The target was chorismate mutase from Rhodococcus, an enzyme that converts chorismate to prephenate. Its site was a largely helical surface with an adjoining loop, and the binder was an antibody Fv. All structures and binding effects described here came from computational prediction, and none was measured.

Target sequence: MTAVAEPGTTDSELPRLRADIDGLDAELLAVVRRRIALERRIGQLRVGTGAPRVTHAHDMSVIRRYAAELGEDGTALALVLLRLR

Starting design: VH: EVQLVESGGGLVQPGGSLRLSCAASGFDKDSSNTNWVRQAPGKGLEWVGQIIIFKDLYTTHYAESVKGRFTISRDDSKNSLYLQMNSLKTEDTAVYYCARGDPYSSGGMEYWGQGTTVTVSS VL: DIVMTQTPLSLSVTPGQPASISCKSSQSLLYSDGYTYFNWVLQKPGQSPQRLIYEASNRDSGVPDRFSGSGSGTDFTLKISRVEAEDVGVYYCMQSLDDPTFGQGTKLEIK

This is the structural model for those sequences.
């Protein structure tokens, strides 16, 4: 119960920042799940439609985009996302 | 300096299995975009499948004609890739090439090996 | 699948003369990332394929400057300004926008 402190101290600010991260993680996971669902839906539509899939260009573009923003960690993240579909 | 060498080709009956290898030297071990491409006797080139690797992560993709029968995998201790071919058909008779580039390039297939011959015949 | 159509399928050229090979794709190979997913590949007699041109117009390392690629969208051209004996072989165009597909090949011979 030492969390009751003066405004702006690490005791009150730290729990709030951790809660904010938990919220961002929930949003991130929700976005990832939506991305997986969209990729699977795109894959389903390509079956039986004859429409171009453009899968290789899309995959390369995802890898380059994530690498440009996050470097090597971006490349790794892109590969995980591509595997999840 | 750089080299790709395919091996493991041979004669096999329909319904049989065969594993091809692609040994790489002089390449970055942590990242690659490698494709398998085949050429039936007297015919053109046909893409078979792809593996994109970064460190311990990878993703694979296959031509519809081989999906479910062929699997690309990696030897973790070596800079080698495998093409496991199951339920082989006479239509799979071809010279098989591995072709490699980096995973950031739009083109891929910058370097090609010398090929290994697979014959599927009764 | 994206169909790649080459013309001509066979070409016989006097040494020192120019040559031109055309390739048309069944859809645009320009993607929204600004890249054109088109390459030229040469297979010399008894050899494995080798890439000559990537992204429609960029020569690979070691490819002589008498080779040039051009085009965008669906129409692509490979030109050889002065054909030499070592240029004989089969030239394939290739797309990598989707599952890679190759043209039928153009066999270049010396007259």

Residues are numbered sequentially along each chain, not by an antibody convention. Binder residues are marked heavy or light, and unmarked residues belong to the target. Each mutant was made from, and compared with, the best design up to that point, called the incumbent.

## Light S96N

Light S96N, in CDR-L3, left predicted affinity about the same. The serine had only grazed target H56 and A57, whereas asparagine rested against H56. Light Y37 also reached H56, but heavy W47 lost it, heavy I52 lost I63, and heavy Y104 lost its hydrogen bond to T75. These gains and losses may have cancelled, and the starting design remained the incumbent.

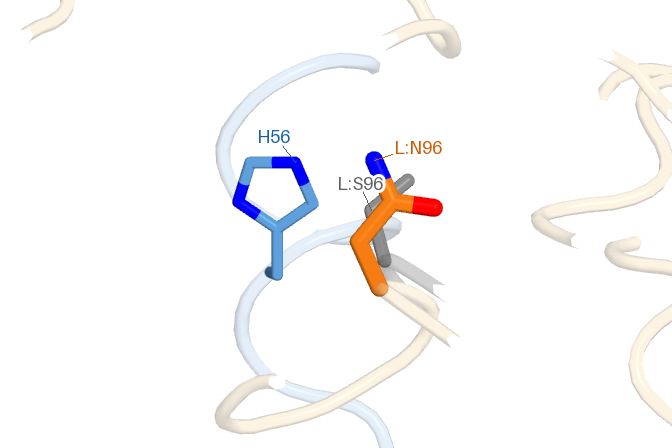
Light S96N beside target H56, with the old side chain in gray, the new one in orange and the target in blue. The close-ups each come from a single predicted structure, whose polar contacts are dashed; the discussion ignores those that don't recur across predictions.

## Heavy I52G

Heavy I52G, in CDR-H2, was predicted to destabilize the complex severely. Isoleucine had lain against a hydrophobic patch formed by target M60, I63 and L79, and the glycine mutant could not be placed on the target reliably. Removing the side chain probably uncovered this patch and may also have loosened the loop. The change was discarded.

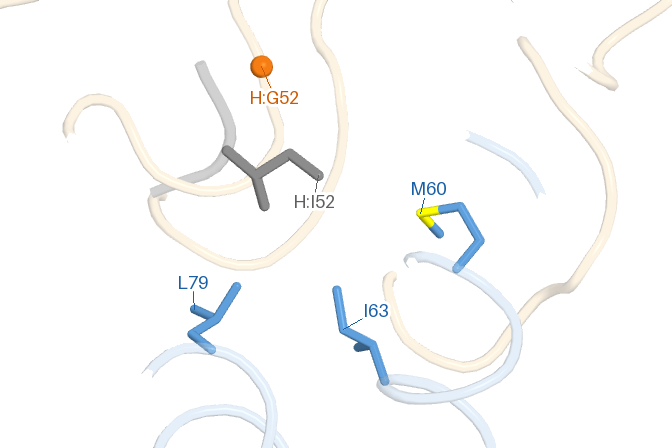
Heavy I52G with target M60, I63 and L79.

## Light L97Y

With light L97Y, in CDR-L3, predicted affinity rose, and the mutant became the incumbent. Tyrosine kept the main-chain hydrogen bonds to target H56 and A57 and the contact with A57, while exchanging V54 for T55.

The surroundings shifted too. Light D98 gained a salt bridge to R46, light Y37 a hydrogen bond to the A57 backbone, and heavy H61 a contact with V54. Light Y31 and light D98 no longer lay against V54, nor light Q27 against P52. The benefit could have come from the broader ring, from these rearrangements, or from both.

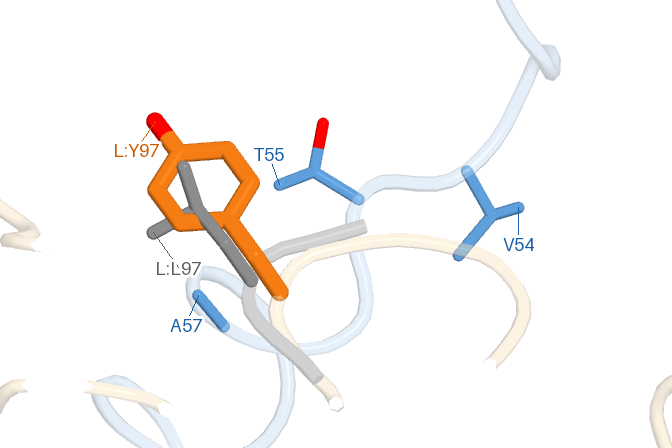
Light L97Y with target V54, T55 and A57.

## Heavy L57V

Heavy L57V, in CDR-H2, made little difference to predicted affinity and was not kept. Leucine had covered target A76, L79 and V80, while the shorter valine reached only L79 and V80. The A76 contact therefore seemed dispensable as long as a hydrophobic side chain remained against its neighbours.

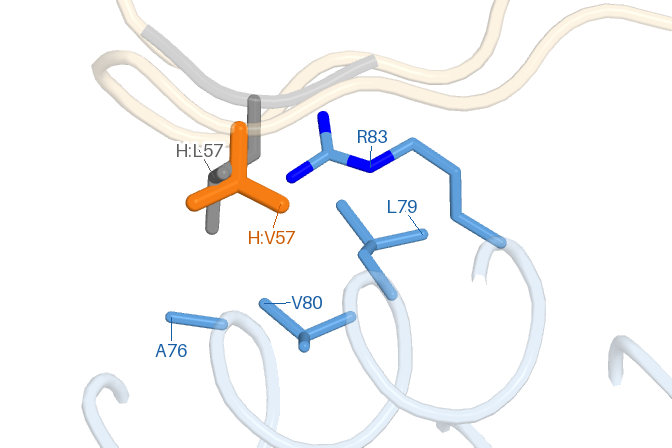
Heavy L57V with target A76, L79, V80 and R83.

## Heavy Y104Q

Heavy Y104Q, in CDR-H3, was expected to reduce affinity and was rejected. Tyrosine had lain across target I63, A67 and T75 and formed a hydrogen bond to T75. Glutamine preserved only the backbone hydrogen bond with R64. A flexible, polar side chain was apparently a poor substitute for a flat ring on this largely nonpolar surface.

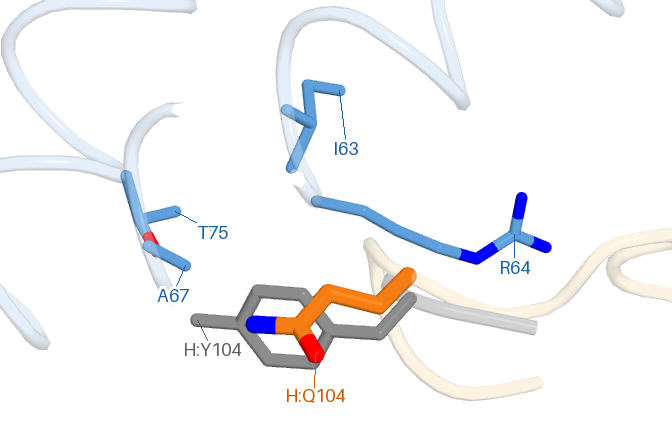
Heavy Y104Q with target I63, R64, A67 and T75.

## Light S96A

Predicted affinity held steady with light S96A, so the incumbent stood. Like serine, alanine made only marginal contact with target H56 and A57, suggesting that the serine hydroxyl contributed little at this CDR-L3 position.

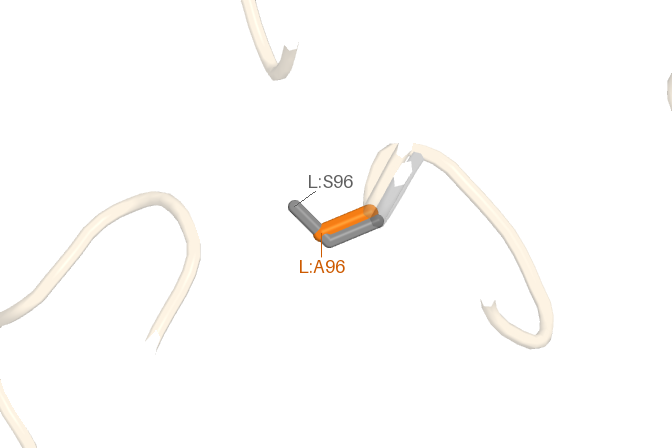
Light S96A, with no target residue near enough to be drawn.

## Heavy Y104H

Heavy Y104H was predicted to leave the stability of the complex essentially unaltered, and tyrosine was retained. Histidine still met target I63 and T75 and formed a hydrogen bond to T75. It gave up the A67 contact and the backbone bond with R64, and heavy H61 lost a hydrogen bond to D59. Set beside the glutamine mutant, this suggested that a ring able to cover I63 and bond to T75 mattered more than the backbone interaction.

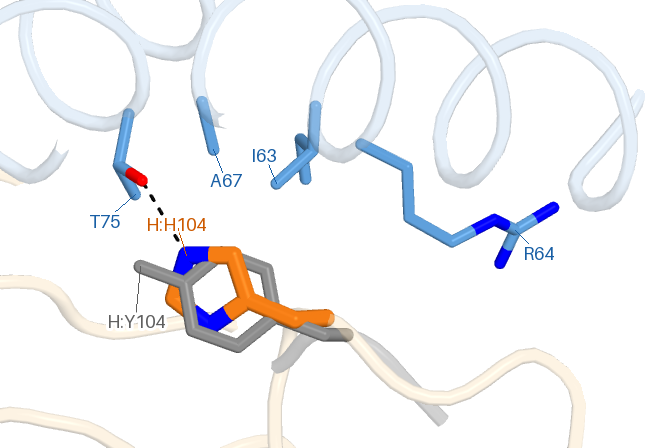
Heavy Y104H with target I63, R64, A67 and T75.

## Heavy T59R

Predicted affinity fell with heavy T59R, in CDR-H2, and the change was dropped. Threonine had rested against target R83. Arginine instead formed a salt bridge with target D59 and touched L82, but it also brought its positive charge close to R85. That repulsion, perhaps with the cost of confining a long side chain, may have outweighed the new ion pair.

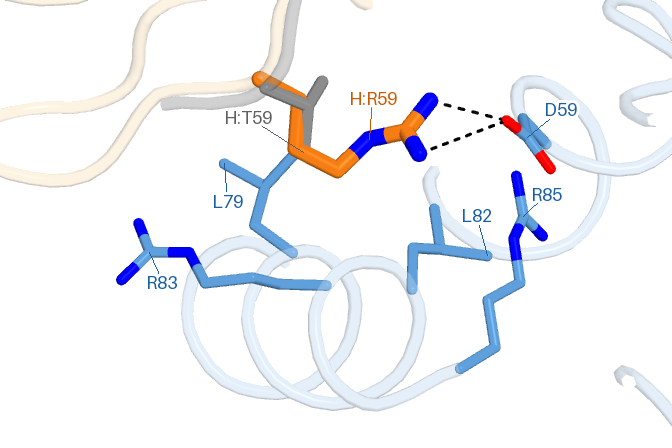
Heavy T59R with target D59, L79, L82, R83 and R85.

## Heavy F54N

Heavy F54N, in CDR-H2, was predicted to destabilize the complex and was not adopted. Phenylalanine had extended along a target helix over E72, T75 and A76, whereas asparagine reached only T75 and A76. Heavy K55 switched its salt bridge from E72 to D73, heavy L57 lost L79, and heavy H61 lost V54. The ring probably both covered the helix and helped seat the neighbouring residues.

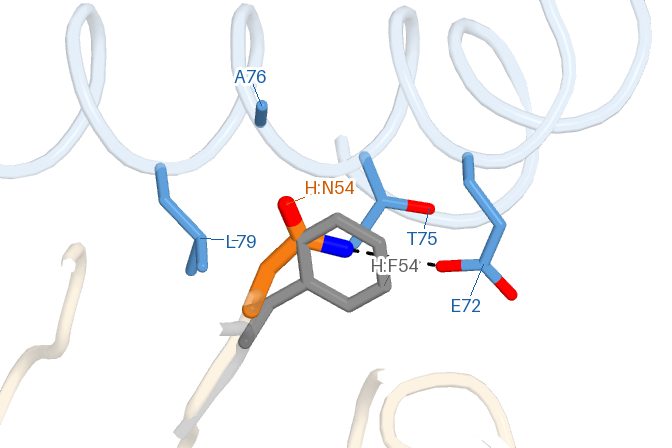
Heavy F54N with target E72, T75, A76 and L79.

## Light Y97S

With light Y97S, predicted affinity fell sharply, and the tyrosine stayed. Serine preserved the main-chain hydrogen bonds to target H56 and A57 but lost the packing against T55 and A57. Elsewhere, heavy Q50 gained a contact with H56 and heavy T59 lost R83. Since the backbone bonds survived, the result pointed to side-chain bulk as a major contribution of this position.

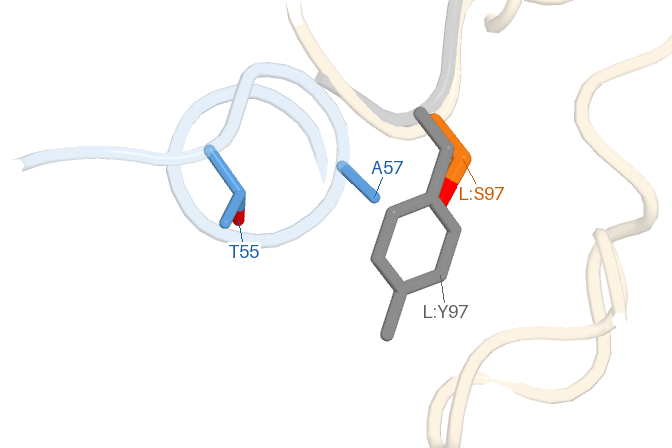
Light Y97S with target T55 and A57.

## Heavy Y58W

Heavy Y58W, in CDR-H2, was expected to reduce affinity and was set aside. Both aromatic residues merely brushed target R83, although the adjacent heavy T59 lost its contact with that arginine. The larger indole may have disturbed the loop, but the contacts offered no firm explanation.

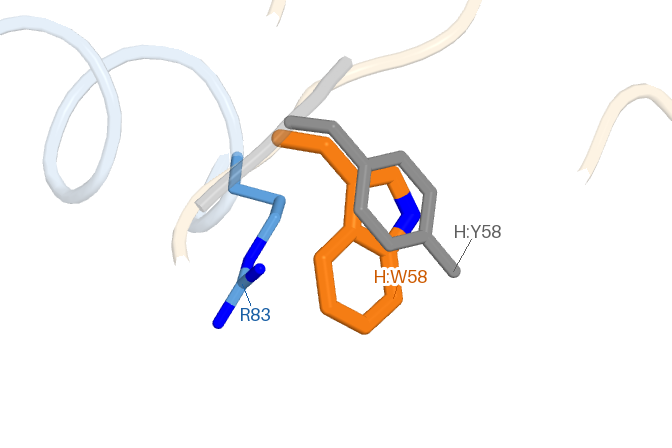
Heavy Y58W beside target R83.

## Light Y37D

Light Y37D, in CDR-L1, was predicted to destabilize the complex greatly and was rejected. Tyrosine had nestled against target A57 and M60 while forming hydrogen bonds to R64 and the A57 backbone. No dependable binding arrangement emerged for the mutant. Although aspartate could in principle pair with R64, it was probably too short and too polar to replace the ring.

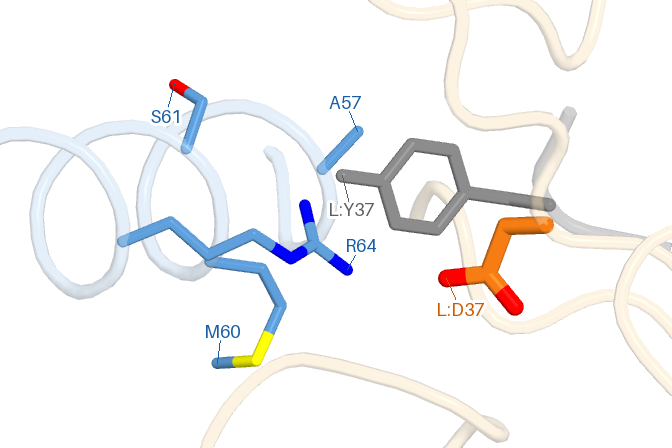
Light Y37D, with the mutant superimposed on the incumbent's pose, near target A57, M60, S61 and R64.

## Heavy K55R

Heavy K55R, in CDR-H2, had no appreciable effect on predicted affinity, and lysine was kept. Lysine had formed a salt bridge with target E72, and arginine engaged both E72 and D73. The additional pairing may have added little because surface charges are already well accommodated by water.

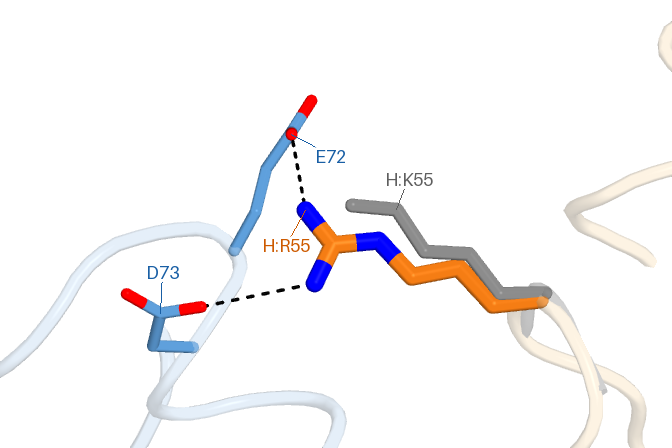
Heavy K55R with target E72 and D73.

## Light S96L

Light S96L was expected to enhance affinity, and it joined light L97Y in the incumbent. The contacts did not explain this. Leucine, like serine, scarcely reached target H56 and A57, while heavy T59 lost R83 and heavy H61 lost its hydrogen bond to D59. As neither asparagine nor alanine had helped, one possibility was that a larger hydrophobic residue filled space within the antibody and steadied CDR-L3.

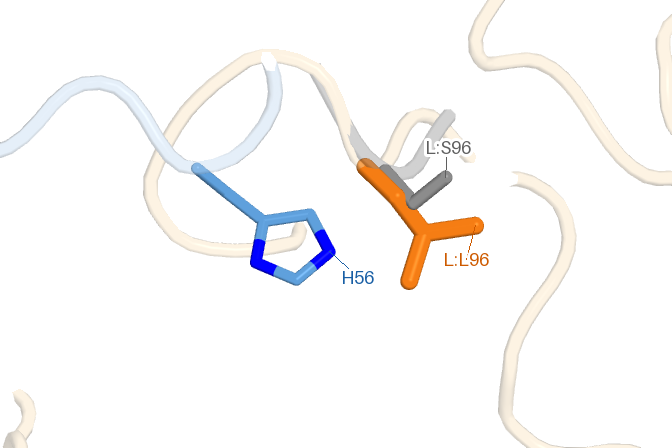
Light S96L beside target H56.

## Heavy P103I

Heavy P103I, in CDR-H3, was predicted to stabilize the complex and was carried forward. Proline had only skimmed target M60 and I63, whereas isoleucine settled against I63. Heavy F54 also regained L79, and heavy T59 regained R83. The branched hydrocarbon plausibly suited the hydrophobic patch, and releasing the proline's backbone constraint may have helped the heavy chain fit.

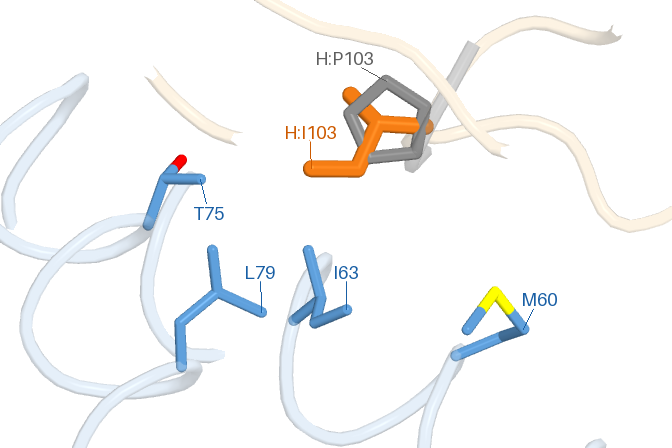
Heavy P103I with target M60, I63, T75 and L79.

## Heavy I52Y

Heavy I52Y lowered predicted affinity, leaving the incumbent in place. Isoleucine had contacted target I63 and L79. Tyrosine left L79, lay against H56, M60 and I63, and formed a hydrogen bond to H56, while light D1 gained a main-chain bond to G50. The added contacts evidently did not compensate. Together with the glycine mutant, this suggested a need for a medium-sized aliphatic residue that reached L79.

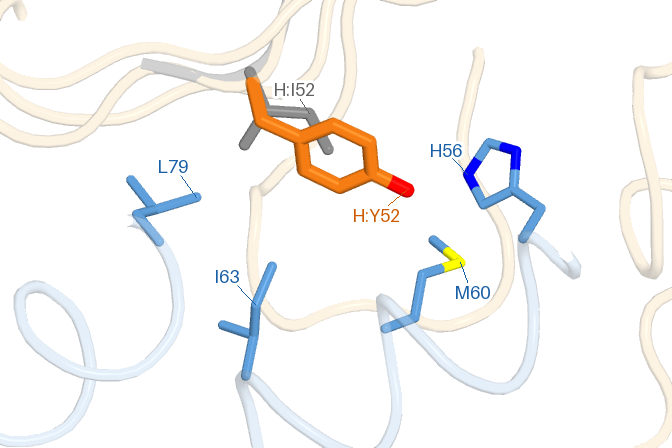
Heavy I52Y with target H56, M60, I63 and L79.

## Heavy N33F

Predicted affinity was about the same after heavy N33F, in CDR-H1, and the change was not retained. Asparagine had been at the fringe of target M60, and phenylalanine leaned on H56. However, heavy I103 lost I63 and light Y37 lost M60, so the ring appeared to trade existing contacts for a new one.

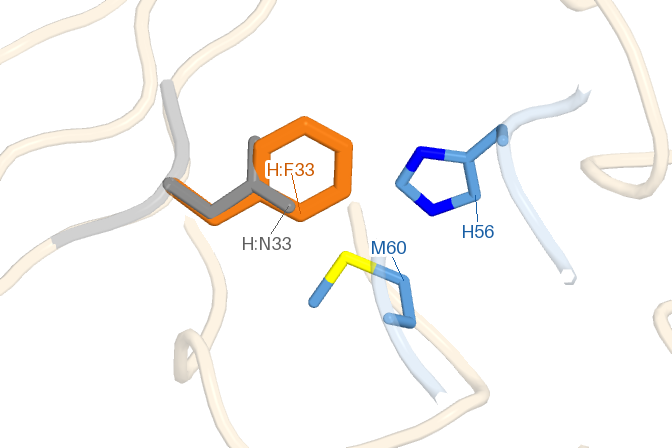
Heavy N33F with target H56 and M60.

## Heavy F54S

Heavy F54S was expected to reduce affinity and was discarded. Phenylalanine had by now covered target E72, T75, A76 and L79, but serine made only glancing contact with this helix. Heavy K55 gained a salt bridge to D73 and heavy Y58 a backbone hydrogen bond with R83, while heavy L57 lost L79, heavy T59 lost R83 and heavy I103 lost I63. As with asparagine, a small polar residue seemed to loosen packing beyond its own position.

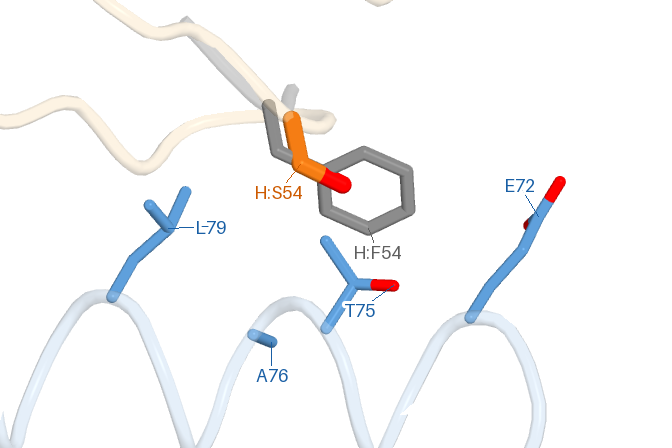
Heavy F54S with target E72, T75, A76 and L79.

## The final design and the target's preferences

The best design combined light L97Y, light S96L and heavy P103I. Its predicted affinity was far above that of the starting design, and its interface was modelled with confidence.

Final design: VH: EVQLVESGGGLVQPGGSLRLSCAASGFDKDSSNTNWVRQAPGKGLEWVGQIIIFKDLYTTHYAESVKGRFTISRDDSKNSLYLQMNSLKTEDTAVYYCARGDIYSSGGMEYWGQGTTVTVSS VL: DIVMTQTPLSLSVTPGQPASISCKSSQSLLYSDGYTYFNWVLQKPGQSPQRLIYEASNRDSGVPDRFSGSGSGTDFTLKISRVEAEDVGVYYCMQLYDDPTFGQGTKLEIK

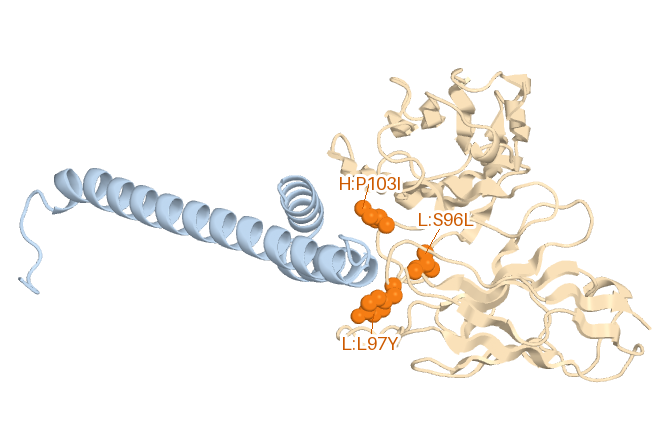
The whole final complex, with the target in pale blue, the binder in pale orange and the side chains changed by light S96L, light L97Y and heavy P103I as orange spheres.

On the heavy chain, the predictions favored hydrophobic cover over target I63, T75, A76 and L79. This meant isoleucine at heavy 52 and heavy 103, phenylalanine at heavy 54, leucine or valine at heavy 57, and a hydrogen-bonding ring, tyrosine or histidine, at heavy 104. Either lysine or arginine served at heavy 55, opposite E72.

On the light chain, they favored tyrosine at light 37, spanning target A57, M60 and R64, and tyrosine at light 97, lying against T55 and A57 with its backbone bonded to H56 and A57. Leucine was preferred at light 96 despite little direct contact.

The predictions argued against replacing the large side chains at heavy 52, heavy 54, heavy 104, light 37 or light 97 with small or non-aromatic polar ones. They also disfavored extra bulk at heavy 52 or heavy 58, and arginine at heavy 59, near target R85. Overall, they favored well-fitted nonpolar and aromatic side chains, and an added hydrogen bond or salt bridge did not by itself ensure a rise in predicted affinity.